Editing a minibinder against a DUF7793 protein

The binder covers a largely helical surface of a DUF7793 domain-containing protein from Chloroflexota, where nonpolar and aromatic side chains lie among lysines and arginines, beside a short loop. The binder has 94 residues and meets this surface with its first two helices. All structures and outcomes here are model predictions, not experimental results.

Target sequence: MAYELEMRDDGILRMAFIGDMDQQDLEAFRQEFDPFLESATEAEPLRVLVDGSRSGKYTSGARKIFVDLYRSLKIGNVALVAAPRYSRVLVGFVLKATGRDNIHLFDSEEEGLAWLRGES

Starting binder: DDFLEFEFNFLARAARREIRKARRAIRRVRRNGGRNRADRRDLRELVDLLDYLLDVLAEVLRELKRAGKLTRDVREAYEVIKAKIDEVIEEARQ

Modelled complex:
């Protein structure tokens, strides 16, 4: 199980999840993610680009961590790119559970980046 | 904690919607005698999604049982959804 995490030159945090994820996988990811979150504020939240093209399935424990993480107002807009059909159900659940509308889906990276930059 | 029951109810609602979509997709495929490649692909993707949703619902049911929070209403809802998904998947394969 793997993930990618990179702060881009334009200040957008890029990440990807590769394969199936359980609670332990998400806990490990969060340790690497938390420093980026600590550097953000509610006034200047993280903008995130997620490559969903290699995502697998998430266990219940992993889904709970996603909900808990995305409650943070230090996470701003999230562009999810190329997500498989079943990942869209997870997104719907996260948005419903958090009461937010900050995760939007795109077919291409270019569209997602344009939206995060305020160009769409 | 109510998180698991909230999750179950959300996923059950999603499964019911996707069951209806899959039934419509079956009718579309049959209407053209299975000759439309896009219709067959859409049905295959819906069948895969239903299989996924059933797996996730079963997982949440097990977690509710482990937590001592599995109610009769939730178990019965799961059994109804499972029966419908099994029926749709079998129908899609003929």
């Amino acid at each position: 199980m793997a993930y990618e995490l990179e702060m881009r030159d334009d200040g957008i945090l890029r990440m990807a999840f590769i394969g199936d994820m359980d609670q332990q996988d998400l806990e490990a990811f969060r340790q690497e993610f938390d420093p980026f979150l600590e550097s953000a504020t509610e006034a200047e939240p993280l903008r995130v680009l997620v490559d969903g093209s290699r995502s697998g399935k998430y266990t219940s424990g992993a889904r709970k961590i996603f909900v808990d993480l995305y409650r943070s107002l230090k996470i701003g807009n999230v562009a999810l790119v190329a997500a498989p059909r079943y990942s869209r159900v997870l997104v719907g659940f996260v948005l419903k559970a958090t009461g937010r509308d900050n995760i939007h889906l795109f077919d291409s990276e270019e569209e997602g980046l344009a939206w995060l930059r305020g160009e769409s | 904690d109510d998180f698991l029951e909230f999750e179950f109810n959300f996923l059950a609602r999603a499964a019911r919607r996707e069951i209806r979509k899959a039934r419509r997709a079956i009718r579309r495929v049959r209407r053209n005698g299975g000759r439309n490649r896009a219709d067959r692909r859409d049905l295959r993707e819906l069948v895969d999604l239903l299989d996924y949703l059933l797996d996730v619902l079963a997982e949440v049911l097990r977690e509710l049982k482990r937590a001592g929070k599995l109610t009769r209403d939730v178990r019965e809802a799961y059994e109804v959804i499972k029966a419908k998904i099994d029926e749709v998947i079998e129908e899609a394969r003929q």

Each variant is built on the current lead, the best design so far, and compared with it.

The first edit puts leucine in place of binder Glu59, which rests against target Thr59 and Ser60, hydrogen-bonds to the Ser60 backbone and forms a salt bridge with Arg63. Carrying it, the binder is greatly impaired in predicted binding. Leu59 makes no lasting contact, probably because a hydrocarbon side chain cannot satisfy these polar partners.

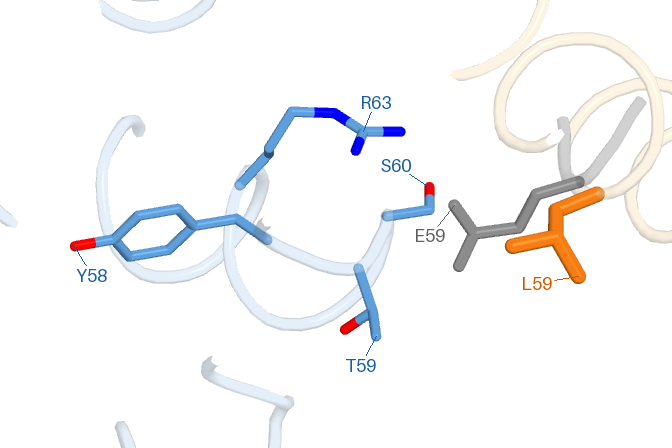
Leucine in place of binder Glu59 near target Thr59, Ser60 and Arg63, with the old side chain gray, the new one orange and target residues blue. Here and below, any dashes link polar atoms that lie close in one sampled model; the description keeps to bonds found in a majority of the models.

Next comes isoleucine in place of Val74, a residue in the binder's third helix with no regular target contact. With this edit introduced, predicted affinity holds steady. Ile74 also stays clear of the target, which likely explains it.

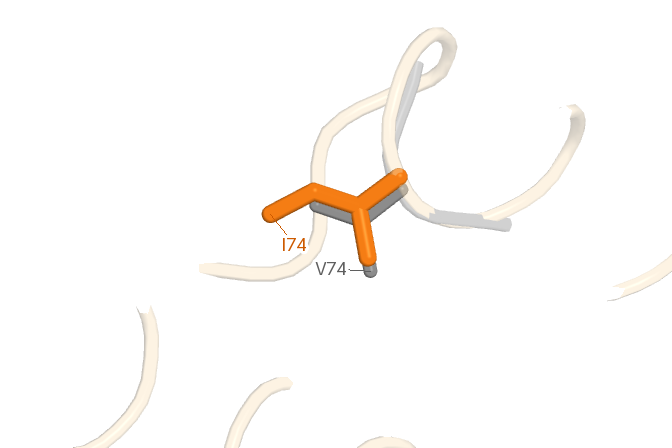
Isoleucine in place of binder Val74, with no target residue near enough to draw.

In the first helix, tryptophan goes in place of Leu4, which only grazes target Ser60. This seems to leave predicted affinity intact. Trp4 lies against target Ser60 and Lys64, while binder Glu7 loses its hydrogen bond to Ser60. Added contact need not mean a better design.

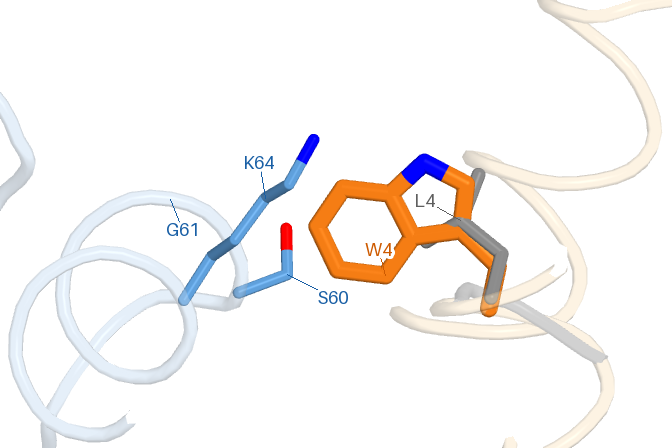
Tryptophan in place of binder Leu4, near target Ser60, Gly61 and Lys64.

Alanine in place of Glu18 changes a first-helix residue that does not engage the target. The predicted effect on binding is neutral. Ala18 makes no contact either, and a new salt bridge between binder Asp55 and target Lys57 brings no evident benefit.

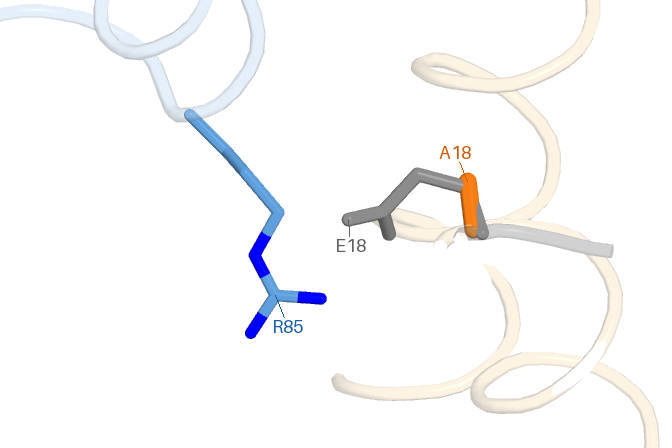
Alanine in place of binder Glu18, with target Arg85.

The next variant has lysine in place of Phe10, which sits against target Gly92, Phe93 and Lys96, and phenylalanine in place of Leu53, a second-helix residue touching target Val89. Following these edits, the binder is predicted to bind far more weakly. The model cannot place it reliably, so there are no new contacts to interpret.

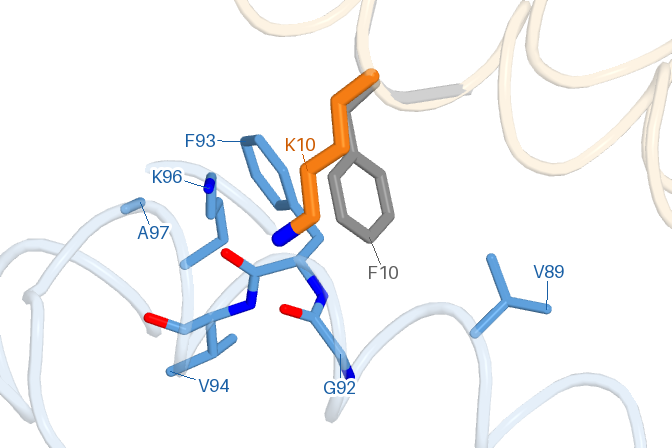
Lysine in place of binder Phe10, overlaid on the earlier design's pose near target Gly92, Phe93 and Lys96.

Another pair is phenylalanine in place of Glu7 and valine in place of Glu59. Both glutamates engage target Ser60 and Arg63, and Glu7 also touches Phe93. Carrying these edits, the binder is severely impaired in predicted binding. Again its position is uncertain, but leaving Arg63 without these acidic partners is a plausible cause.

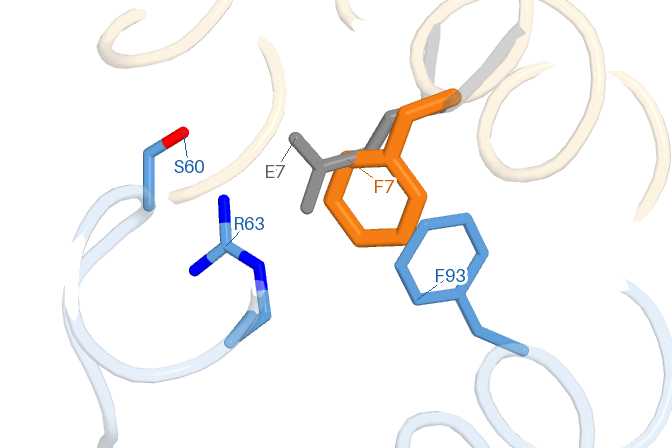
Phenylalanine in place of binder Glu7, overlaid on the earlier design's pose near target Ser60, Arg63 and Phe93.

Phenylalanine in place of Leu53, the neighbor of target Val89, now comes with lysine in place of Val56, which brushes target Arg63. With both introduced, predicted affinity falls sharply. Phe53 still meets Val89. Lys56 hydrogen-bonds to the backbone of target Tyr58 but brings positive charge close to Arg63. Repulsion may be responsible, although neither edit is isolated.

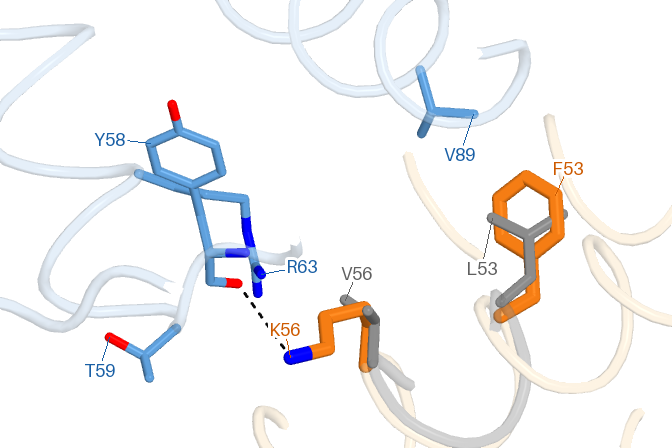
Lysine in place of binder Val56 and phenylalanine in place of Leu53, with target Tyr58, Arg63 and Val89.

Alanine in place of Phe10 removes the ring that covers target Gly92, Phe93 and Lys96. This seems to diminish predicted affinity. Ala10 reaches only Phe93, and binder Arg13 now lies near the like-charged Lys96. Glycine has no side chain, so the surface at Gly92 probably needs a bulky partner to fill it.

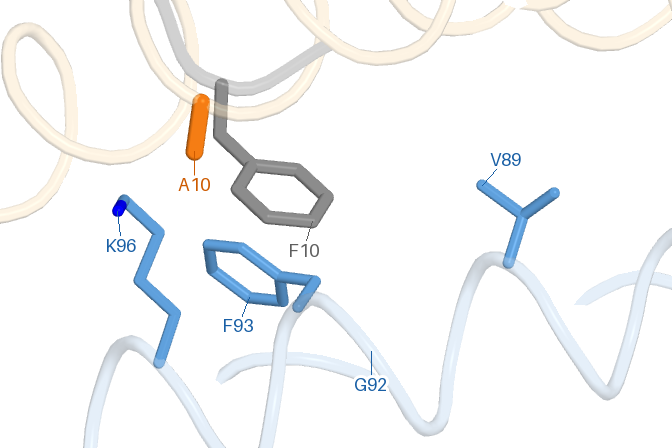
Alanine in place of binder Phe10, near target Gly92, Phe93 and Lys96.

Nearby, leucine goes in place of Phe3, which touches target Lys64, Val67 and Phe93, and tyrosine in place of Phe6, which touches Phe93, Lys96 and Ala97. The predicted effect on binding is unfavorable. Leu3 retains only Phe93 and Tyr6 loses Ala97. Reduced nonpolar coverage could explain this, with either edit contributing.

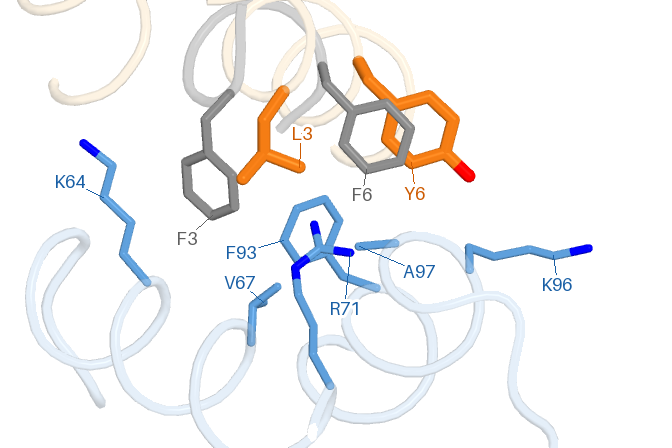
Tyrosine in place of binder Phe6 and leucine in place of Phe3, with target Lys64, Val67, Phe93, Lys96 and Ala97.

Lysine in place of Phe10 now appears alone, replacing the ring against target Gly92, Phe93 and Lys96. Following this edit, the binder is expected to bind much more weakly. Lys10 keeps only Phe93, and binder Phe6 loses Lys96. Lysine fares worse than alanine, probably because it adds positive charge near Lys96 as well as removing the ring. This edit could by itself account for the earlier loss alongside Phe53.

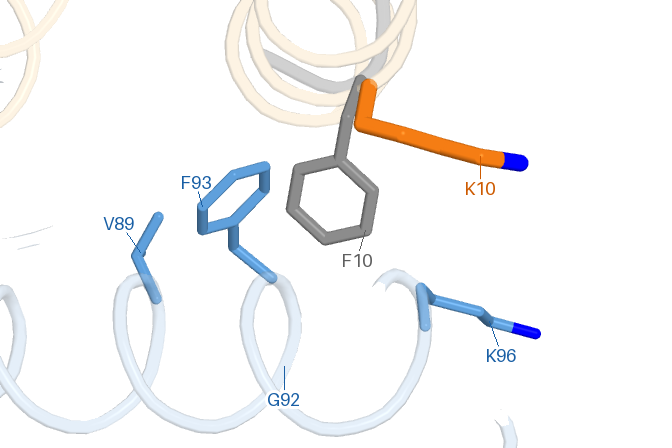
Lysine in place of binder Phe10, near target Gly92, Phe93 and Lys96.

Asparagine in place of Glu7 alters a partner of target Ser60, Arg63 and Phe93. Carrying it, the binder is greatly impaired in predicted binding. Asn7 preserves the Ser60 hydrogen bond and the Phe93 contact but cannot form the salt bridge with Arg63. Although contacts also slip at binder Phe3 and Glu59, the missing charge is the likeliest reason.

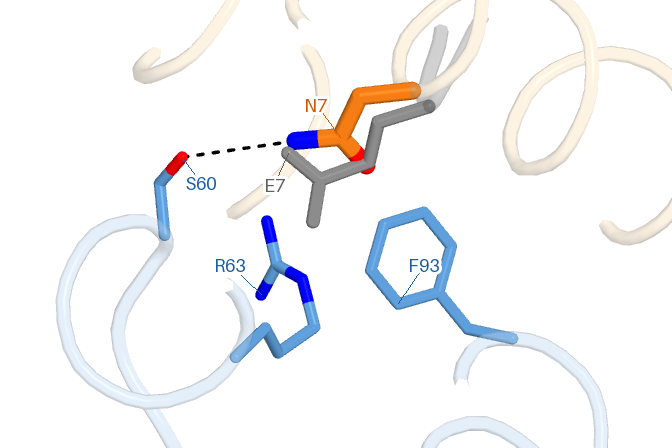
Asparagine in place of binder Glu7, near target Ser60, Arg63 and Phe93.

Leucine in place of Phe3, the ring against target Lys64, Val67 and Phe93, is now paired with valine in place of Leu53, beside target Val89. With these introduced, predicted affinity stays about level. Leu3 holds Lys64 and Phe93, Val53 still meets Val89, and binder Leu49 joins it there. Leucine can apparently serve at position 3, which casts suspicion on Tyr6 in the earlier pair without settling the matter.

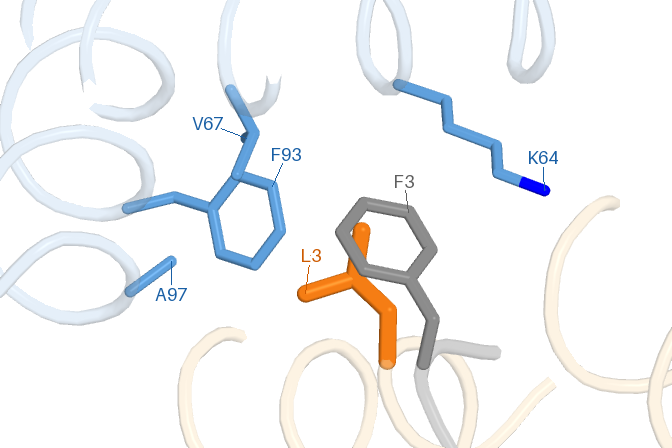
Leucine in place of binder Phe3, with target Lys64, Val67, Phe93 and Ala97.

The same leucine in place of Phe3 next accompanies glycine in place of Glu59, the partner of target Thr59, Ser60 and Arg63. The pair seems to diminish predicted affinity greatly. Leu3 only skims target Phe93 and Ala97, and Gly59 makes no persistent contact. Given the result with Leu59, losing the glutamate is the likelier cause, and glycine may also loosen the helix.

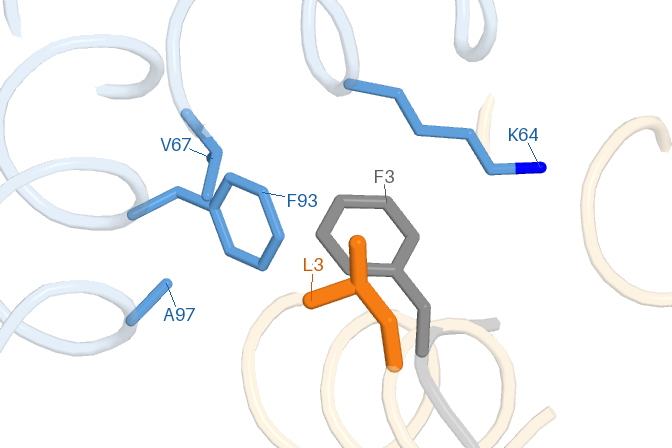
Leucine in place of binder Phe3, near target Lys64, Val67, Phe93 and Ala97.

Along the second helix, aspartate goes in place of Val56, which brushes target Arg63, and lysine in place of binder Glu63, which grazes target Ser60. The predicted effect on binding is favorable, and this variant becomes the current lead, with both edits carried forward. Asp56 forms a salt bridge with target Arg63, while Glu59 gives up its own, and binder Lys63 hydrogen-bonds to Ser60. Opposite charges at position 56 go with opposite outcomes, suggesting that Arg63 prefers an acid there, though both came with a second edit.

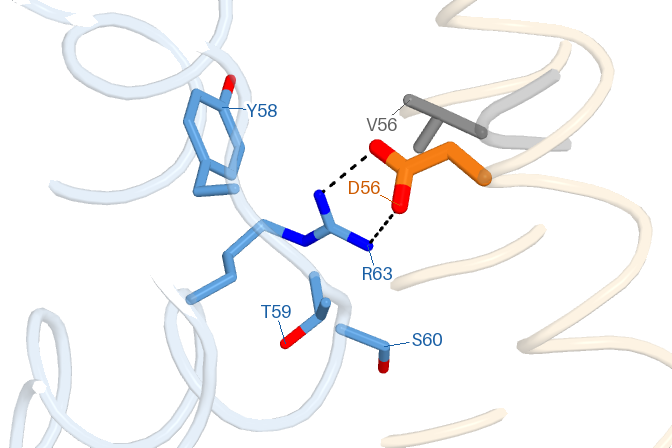
Aspartate in place of binder Val56, near target Tyr58, Thr59, Ser60 and Arg63.

Glutamine in place of Tyr52 replaces a ring that now lies against target Lys57, Tyr58 and Tyr86 and hydrogen-bonds to the Tyr58 backbone. Following this edit, the binder is predicted to bind more strongly, and the variant becomes the current lead. Gln52 keeps Lys57 and Tyr86 but lets go of Tyr58. Binder Asp55 gains a salt bridge with Lys57 and Asp56 settles against Arg63, so the slimmer side chain may let its neighbors fit better.

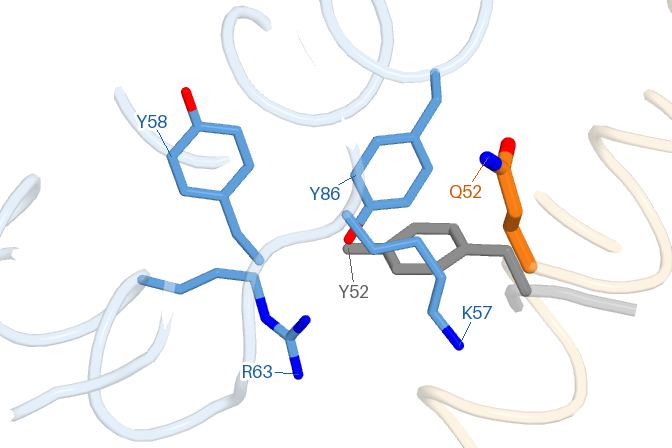
Glutamine in place of binder Tyr52, with target Lys57, Tyr58, Arg63 and Tyr86.

Leucine in place of binder Lys63 changes a residue that rests against target Ser60. Carrying it, the binder is essentially unchanged in predicted binding, and the current lead stands. Leu63 makes only glancing contact with Ser60. The lysine thus looks dispensable, pointing to Asp56 for the earlier gain, although removing Glu63 may also have helped.

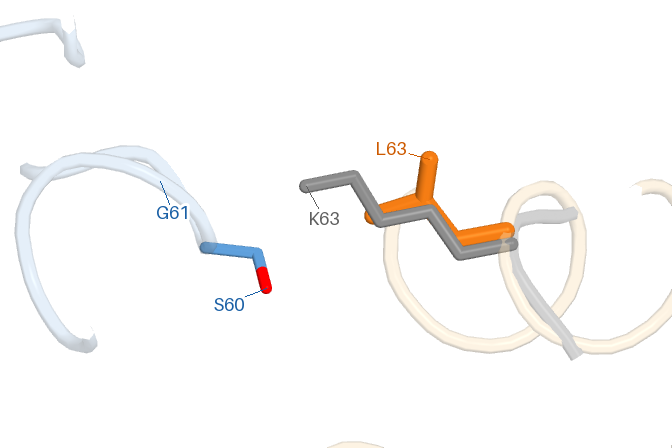
Leucine in place of binder Lys63, near target Ser60 and Gly61.

The best design overall carries Gln52, Asp56 and Lys63. It is predicted to bind far better than the starting binder, with a confidently modelled interface in which Glu7, Asp56 and, once again, Glu59 all pair with target Arg63.

Final binder: DDFLEFEFNFLARAARREIRKARRAIRRVRRNGGRNRADRRDLRELVDLLDQLLDDLAEVLRKLKRAGKLTRDVREAYEVIKAKIDEVIEEARQ

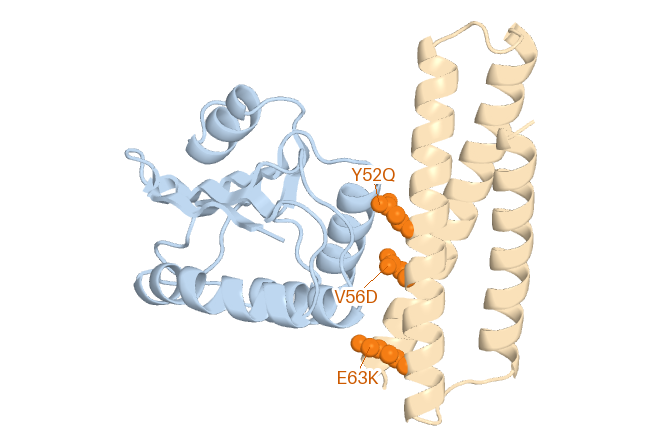
The final complex, with the target pale blue, the binder pale orange and side chains that differ from the start as orange spheres.

Against this target, the predictions favor nonpolar cover around Phe93 and acids around Arg63. Binder Phe3, Phe6 and Phe10 provide the cover. Position 10 appears to need its large nonpolar side chain, position 6 is safest as phenylalanine, and position 3 can accept leucine in at least one setting. Glu7 and Glu59 should stay acidic, with aspartate at position 56 beside them. At position 52, facing target Lys57 and Tyr86, glutamine is preferred to tyrosine. Binder Asp42, Glu45, Leu46 and Leu49 also meet target Arg85, but their importance is untested, while positions 4, 18, 63 and 74 tolerate the edits tried. The predictions argue against shrinking Phe10, neutralizing Glu7 or Glu59, and placing lysine at position 10 or, less certainly, 56, where it faces the target's own positive charges.